Redesigning a minibinder, variant by variant

The target is a polymerase beta nucleotidyltransferase domain-containing protein from Nitrosomonadales.

Target sequence: MWKAVAAWVDAEGIAPVVLYLHGSRGTDWQRAESDWDFAVLCDQPLAWTQRMSLIDGLSRALDGSTIDLADLRQCDTVFAAHLVSEGEAIYIGDEAARQRFEMLALAKYARLNEERHDILNDIRQRGTVYLATGQA

Starting binder sequence: MSDELDDFEVKILKKEFIVESKFVKRLAKEHPKYSAELKSMLKEIKKLYKKAIKGYNEGNEELYEKYSREYLKQVDILIELVEIIEEEENQ

Backbone model:
């Protein structure tokens, strides 16, 4: 895997901050479409051709395995938080940048949970009011 | 589990604190000008984190929510300081 990343760096002139290995390989719903699930972080979002180049390199390094690759610059907050919390960093090009990204991604997810809690609390308050005023 | 004490939510909070602690300690070492403020912020964040985790471990949804919310407010302040430090490095 390191050789594939190094070759990609040479070809594209872009070094990843981090490459994670992740996925549900130990679960009932592991998908048959990919053998390996990766997520990559770079300083900028990857163009389609750059993403495909890394997928091809990883596939060759893994005996032609089917590869799924997520770009952490272009994924949703929930996915990023799951990835950071449960993924394995198998390549680290910039530890300080990785730590910064992980901190921000996890904080962003925590803010979504605050918003979710606020919504649920509002629903409970409205339901309580309705029950108190007429239906209880 | 759709309850406010979702095990994954708490796993995220735990990971956030670990990652944050490592990053802040590194930053404090690299920037003596801000070291005391960074360490003070991390101490407060750690205190709030411990209170939130205590609430979770006791099944106390209100206590967990209170301290995880206060924790996040302090993390936001920390992130602002990090941005200031990084802007100064770029000058």
């Amino acid at each position: 895997m390191w050789k594939a990343v190094a070759a990609w760096v040479d070809a594209e002139g872009i070094a990843p901050v981090v490459l994670y290995l992740h996925g549900s390989r130990g679960t009932d719903w592991q998908r048959a479409e990919s053998d390996w699930d990766f997520a990559v972080l770079c300083d900028q979002p990857l163009a389609w051709t750059q993403r495909m180049s890394l997928i091809d390199g990883l596939s060759r390094a893994l005996d032609g395995s089917t590869i799924d690759l997520a770009d952490l610059r272009q994924c949703d907050t929930v996915f990023a938080a799951h990835l950071v919390s449960e993924g394995e960093a198998i390549y680290i090009g910039d530890e300080a940048a990785r730590q910064r990204f992980e901190m921000l991604a996890l904080a962003k997810y925590a803010r979504l949970n605050e918003e979710r809690h606020d919504i649920l609390n509002d629903i409970r308050q409205r339901g309580t009011v309705y029950l108190a005023t007429g239906q209880a | 589990m759709s309850d406010e004490l979702d095990d994954f939510e708490v796993k995220i909070l735990k990971k956030e604190f670990i990652v944050e602690s490592k990053f802040v300690k590194r930053l404090a070492k690299e920037h003596p000008k801000y070291s005391a403020e960074l360490k003070s912020m991390l101490k407060e964040i750690k205190k709030l984190y411990k209170k939130a985790i205590k609430g979770y471990n006791e099944g106390n949804e209100e206590l967990y929510e209170k301290y995880s919310r206060e924790y996040l407010k302090q993390v936001d302040i920390l992130i602002e300081l990090v941005e200031i430090i990084e802007e100064e490095e770029n000058q």

All structures here are computed, so every effect on binding is a prediction rather than a measurement.

Problem: How would E4S/I79V change the starting binder's interaction with the target?

Solution: It is predicted to weaken it. The binder loses a negative charge in a loop and a methyl group in helix 3. Neither version docks convincingly, so no contact explains the decline. The starting design remains the current lead.

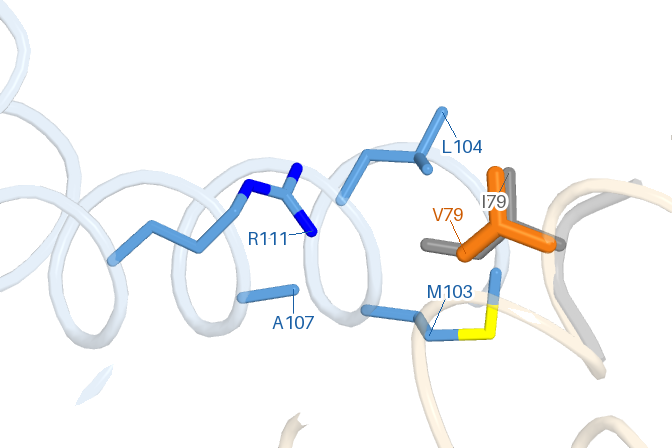
Binder replacement I79V near target M103, L104, A107 and R111, with the old side chain gray, the new one orange and target residues blue. These views use one predicted model apiece and draw its polar contacts as dashes; a bond that most other predictions lack is treated as absent in the text.

Problem: Would dropping I79T from the panel mean missing a better binder?

Solution: No, predicted binding declines. Threonine keeps isoleucine's branched shape but is smaller and more polar. The binder's placement stays uncertain, so the cause is unclear.

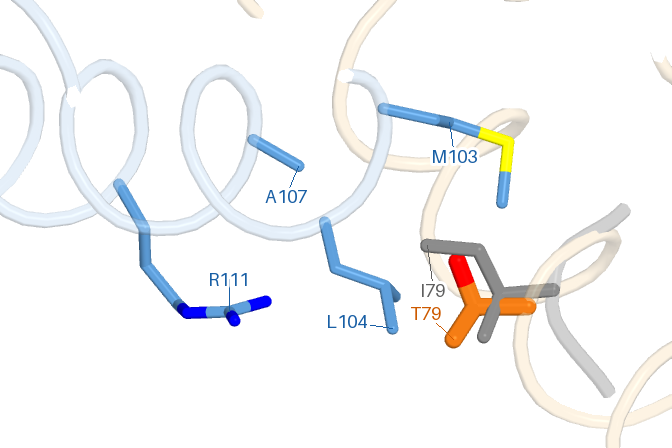
Binder replacement I79T near target M103, L104, A107 and R111.

Problem: How would you characterise the impact of E20K/L72F on the bound state?

Solution: The modelled bound state is destabilised. The variant reverses a charge in binder helix 1 and adds an aromatic ring to helix 3. There is no reliable pose, and the replacements' effects cannot be separated.

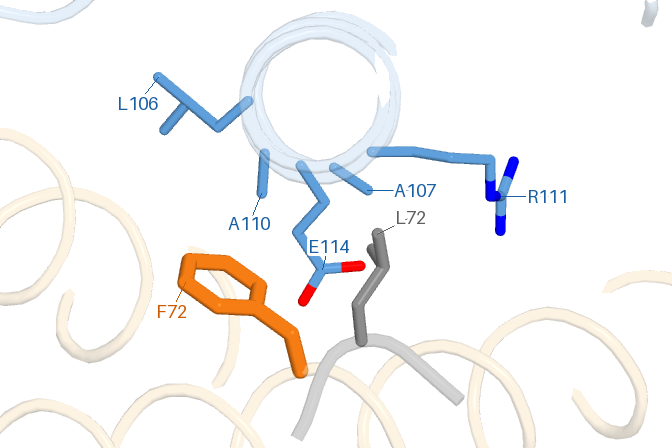
Binder replacement L72F near target L106, A107, A110, R111 and E114.

Problem: Does I79A strengthen or weaken the complex?

Solution: It is expected to weaken it. Alanine removes most of this hydrophobic side chain. Valine, threonine and alanine all appear in poorer variants, which suggests that binder position 79 benefits from isoleucine's bulk, though no dependable contacts confirm it.

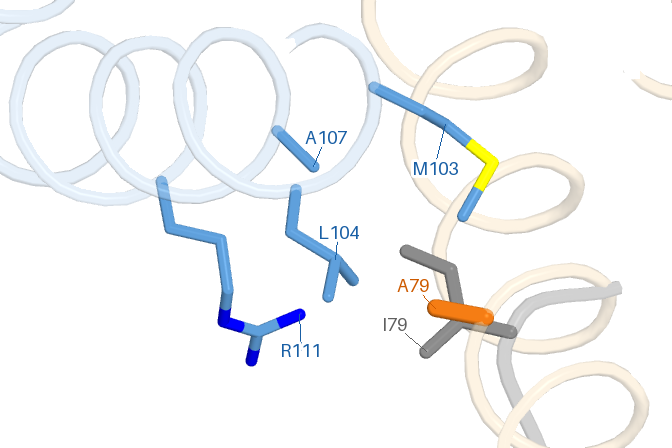
Binder replacement I79A near target M103, L104, A107 and R111.

Problem: True or false: compared with the current lead, I12N changes binding very little.

Solution: False; predicted binding deteriorates. A polar amide replaces a hydrophobic side chain in binder helix 1. Asparagine also favors helices less, but without a settled pose either explanation is a guess.

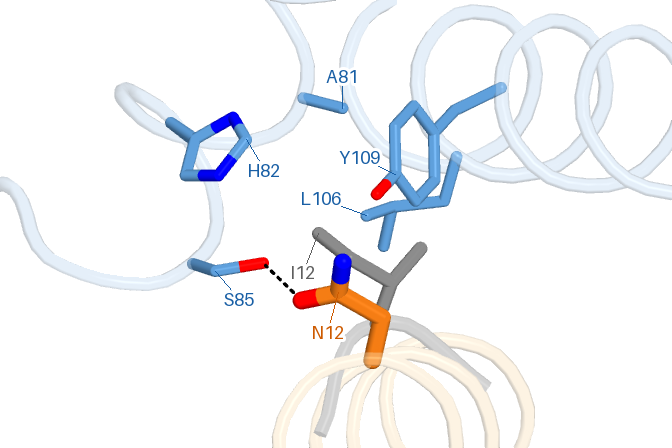
Binder replacement I12N near target A81, H82, S85, L106 and Y109.

Problem: How would K15I/E20W change the interaction?

Solution: It would weaken it, according to the prediction. Two charged residues in binder helix 1 become hydrophobic, yet the added nonpolar surface yields no clear way of docking.

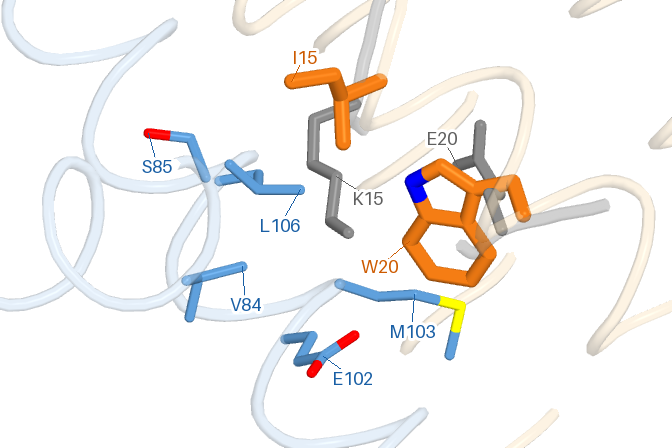
Binder replacements K15I/E20W near target V84, S85, E102, M103 and L106.

Problem: If K11D/I12L is left out, is a better binder lost?

Solution: No, computed binding falls. In binder helix 1, position 11 turns from positive to negative, while position 12 stays hydrophobic but branches differently. With the complex still ill-defined, neither can be singled out.

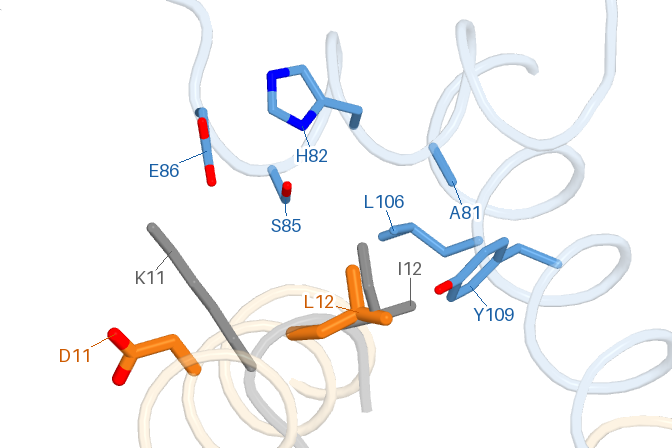
Binder replacements K11D/I12L near target A81, H82, S85, E86, L106 and Y109.

Problem: What does E83M/E86Y do to the bound state?

Solution: It is predicted to destabilise it. Binder helix 3 trades two negative charges for a flexible nonpolar chain and an aromatic ring. No trustworthy contacts are available to say why this fares worse.

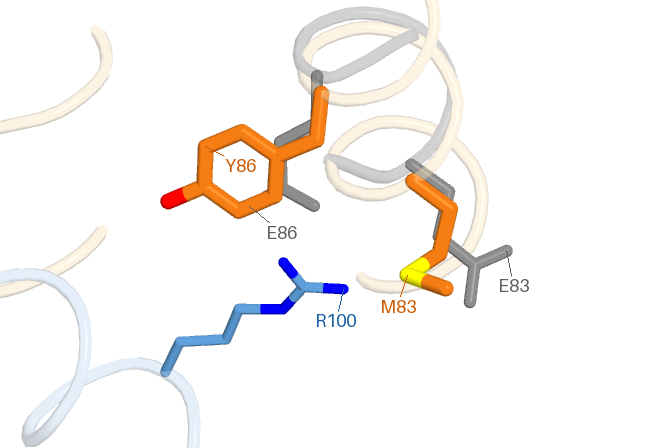
Binder replacements E83M/E86Y near target R100.

Problem: Does I12L/R69K/E86K strengthen or weaken the complex?

Solution: It weakens the modelled complex. The binder receives conservative replacements in helices 1 and 3, along with a charge reversal at its position 86. The pose remains unresolved, leaving the cause open.

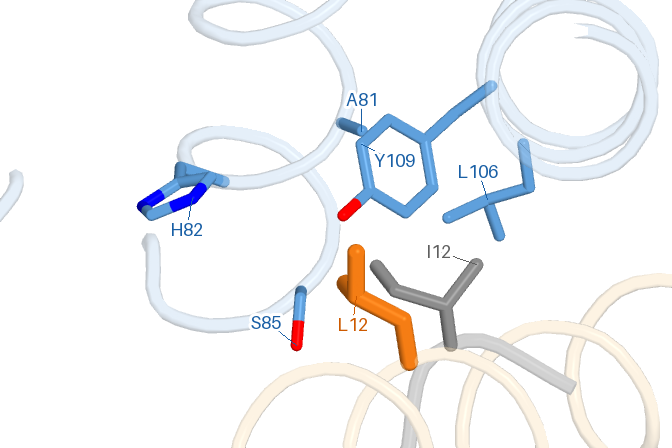
Binder replacement I12L near target A81, H82, S85, L106 and Y109.

Problem: True or false: L72K changes binding very little.

Solution: True, as predicted here. A long, positive side chain in binder helix 3 does about as well as leucine, and neither gives a credible pose. The starting design is still the current lead.

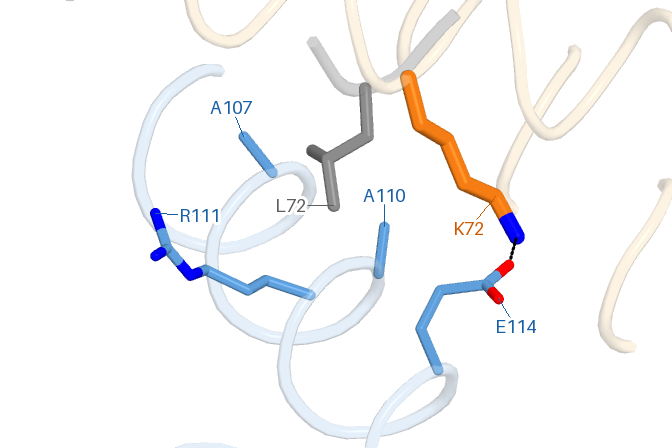
Binder replacement L72K near target A107, A110, R111 and E114.

Problem: How would L72N change the interaction?

Solution: It is predicted to strengthen it greatly. Where the leucine version has no defined placement, binder N72 rests against target R111 and hydrogen-bonds to target E114. A short, neutral amide plausibly suits this spot because it can donate a hydrogen bond without bringing a charge or much hydrophobic surface between charged neighbours. Polarity alone seems insufficient, since lysine brings no gain. This variant becomes the current lead.

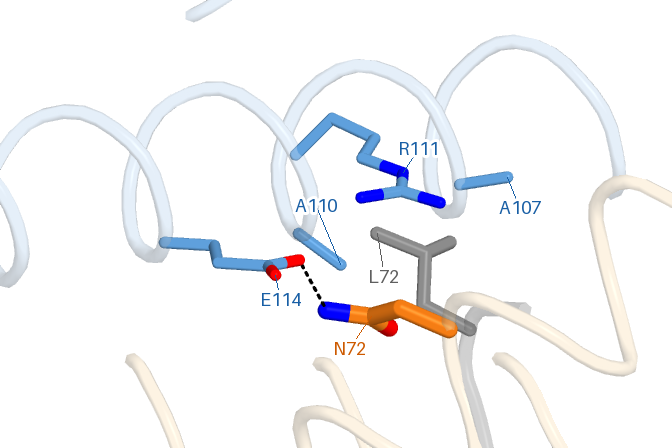
Binder replacement L72N near target A107, A110, R111 and E114.

Problem: Would skipping F8Y/L78A mean missing a better binder?

Solution: No, it is expected to bind about the same. In binder helix 1, F8 lies against target H82 and Y109, whereas Y8 hydrogen-bonds to H82. Binder I12 also loses its packing with target A81 and L106. Position 78, in binder helix 3, makes no lasting target contact in either form. The new bond may offset the lost packing, and the current lead stays.

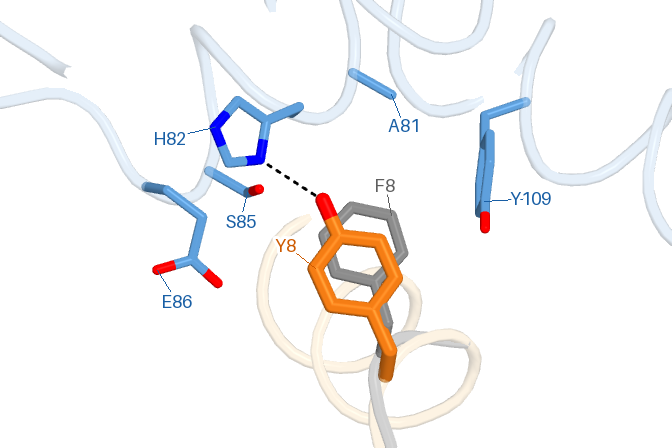
Binder replacement F8Y near target A81, H82, S85, E86 and Y109.

Problem: How would you describe the impact of K15F/R26I on the bound state?

Solution: The computed bound state is destabilised. In binder helix 1, F15 keeps lysine's contacts with target S85 and L106 and adds V84. Binder V19 and K22 also settle against target Q99. But binder I26 loses arginine's packing on target A96 and its hydrogen bond to Q99. That loss may outweigh the extra packing, although the phenylalanine could also be responsible.

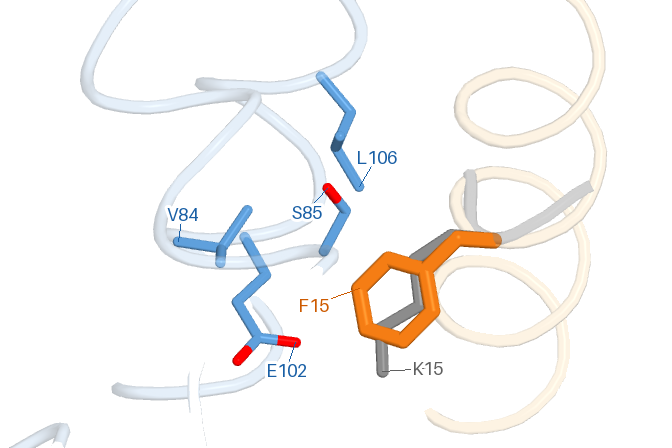
Binder replacement K15F near target V84, S85, E102 and L106.

Problem: Does K22L/R26T strengthen or weaken the complex?

Solution: It is predicted to strengthen it. Binder L22 only grazes target Q99, as lysine does. Binder T26 gives up target A96 but keeps a hydrogen bond to Q99, which isoleucine's side chain cannot make. Binder V19 gains packing on Q99, though it does so in the previous variant too. A compact polar partner for Q99 may therefore help, but neither replacement is tested alone. Both join the current lead.

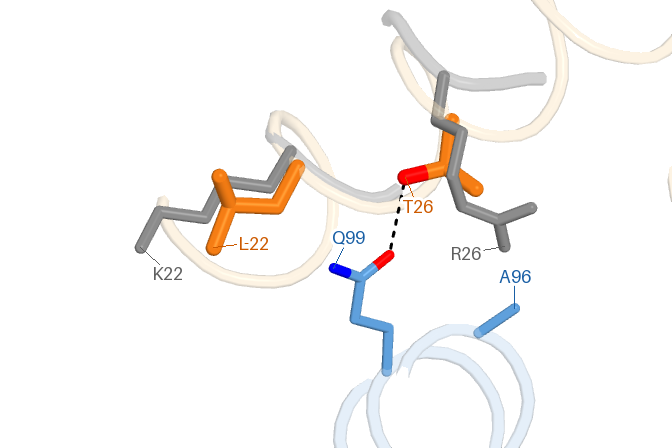
Binder replacements K22L/R26T near target A96 and Q99.

Problem: True or false: compared with the current lead, E16S/F23Y/E83F changes binding very little.

Solution: False; predicted binding improves. In binder helix 1, S16 keeps glutamate's contact with target L106 but loses A107, and Y23 covers target Q99, R100 and M103 just as phenylalanine does. In helix 3, F83 reaches target L104, where glutamate has no consistent contact.

Elsewhere, binder E9 gains a hydrogen bond to target N113, and binder K15 gains packing on target V84 while coming close to the like charge of target R98. Covering a leucine with a ring and removing an acid from beside another leucine both make chemical sense, but the credit cannot be divided. All three replacements are carried forward.

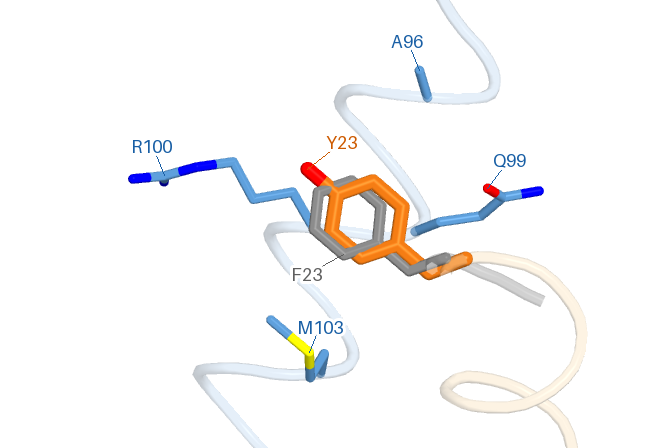
Binder replacement F23Y near target A96, Q99, R100 and M103.

Problem: How would I12T/K15V/V19W change the interaction?

Solution: It would weaken it sharply in the model. Along binder helix 1, T12 loses isoleucine's contact with target A81, and V15 loses target V84 while escaping the repulsion from R98. Binder W19 adds packing on R98 and a hydrogen bond to target E102 but leaves target M103.

Binder F8 gains target S85, while the bond from binder E9 to target N113 and the packing of binder F83 on target L104 disappear. Such scattered losses suggest that a large ring beside two shortened side chains shifts the whole fit. The current lead stays.

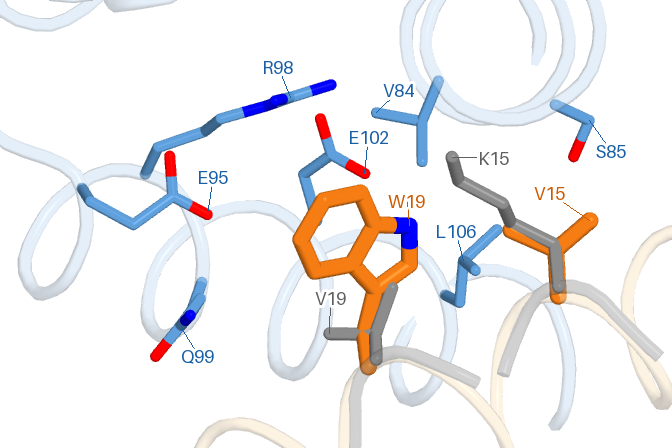
Binder replacements K15V/V19W near target V84, S85, E95, R98, Q99, E102 and L106.

Problem: Would setting F8S/I12Q aside mean missing a better binder?

Solution: No, predicted binding drops steeply. In the current lead, binder F8 lies against target H82, E86 and Y109, and binder I12 against target A81, L106 and Y109. With both made polar, the binder no longer finds a reliable pose. These neighbours on helix 1 probably form a hydrophobic anchor together.

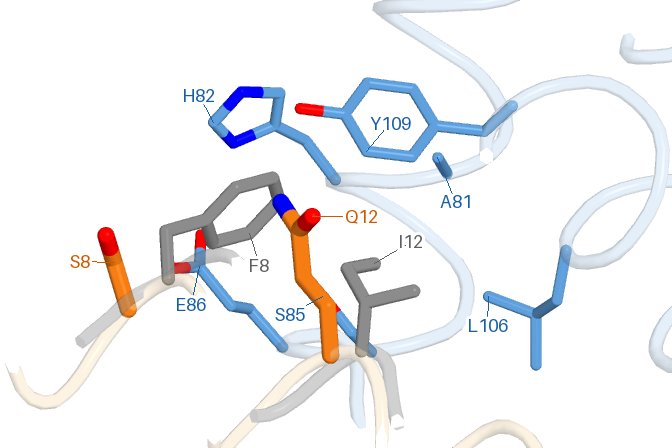
Binder replacements F8S/I12Q, laid onto the earlier design's pose, near target A81, H82, S85, E86, L106 and Y109.

Problem: What is the impact of I12N/E20Y/Y23E on the bound state?

Solution: The predicted bound state is destabilised. Binder N12 keeps target Y109 and hydrogen-bonds to target S85, but loses A81 and L106. Binder Y20 stays on target M103 and adds a hydrogen bond to the backbone of A107. Binder E23 also stays on M103, but exchanges tyrosine's packing on target Q99 and R100 for a salt bridge with R100.

Binder F8, V19 and V82 gain packing on target S85, L106 and R100, respectively. Binder E9 loses packing on target N113, and binder K15 withdraws from target L106 and R98. The new polar bonds apparently fail to repay the lost packing, consistent with the earlier decline for I12N alone. The variant is not kept.

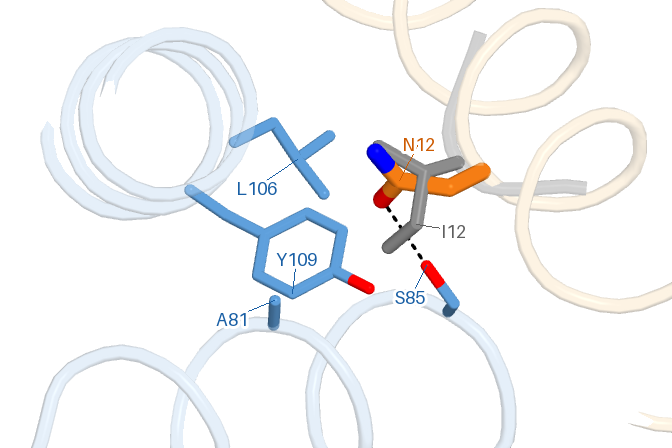
Binder replacement I12N near target A81, S85, L106 and Y109.

The best design overall carries E16S/K22L/F23Y/R26T/L72N/E83F. It has a confidently modelled interface and is predicted to bind far better than the start.

Final binder sequence: MSDELDDFEVKILKKSFIVESLYVKTLAKEHPKYSAELKSMLKEIKKLYKKAIKGYNEGNEELYEKYSREYNKQVDILIELVFIIEEEENQ

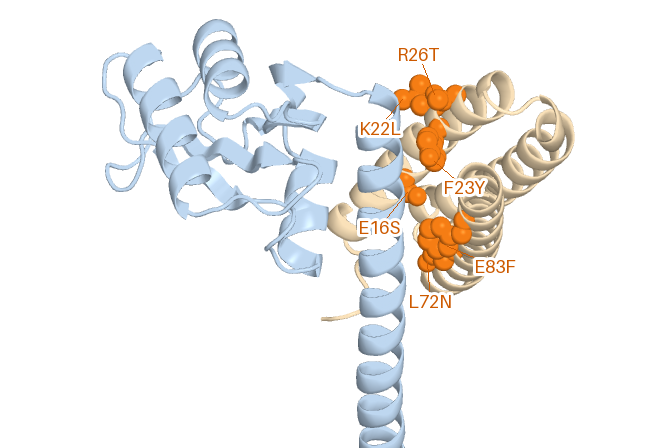
The whole final complex, with the target pale blue, the binder pale orange and side chains that differ from the start shown as orange spheres.

The predictions favor a binder that lays helices 1 and 3 across the target's helical face, with nonpolar packing at the centre. They favor an aromatic ring at binder position 8 and isoleucine at 12, together covering target A81, H82, L106 and Y109. Binder V19 and an aromatic residue at 23 cover target Q99 and M103, while binder I79 and F83 meet target L104. Binder K15 packs along target V84, S85 and L106, and a small serine is accommodated at binder position 16.

Around this centre, the models favor well-matched polar groups. The clearest case is asparagine at binder position 72, bonded to target E114, and binder T26 similarly partners target Q99. The final model also has salt bridges from binder E9, K11, R69, D76 and E86 to target R116, E86, D118, R111 and R100, respectively, though none is tested in isolation.

The predictions argue against polar replacements at binder position 12, especially together with loss of the ring at 8, and against shrinking I79. More tentatively, since these come in combinations, they disfavor tryptophan at binder position 19, losing the hydrogen bond at 26, and trading central packing for extra polar bonds.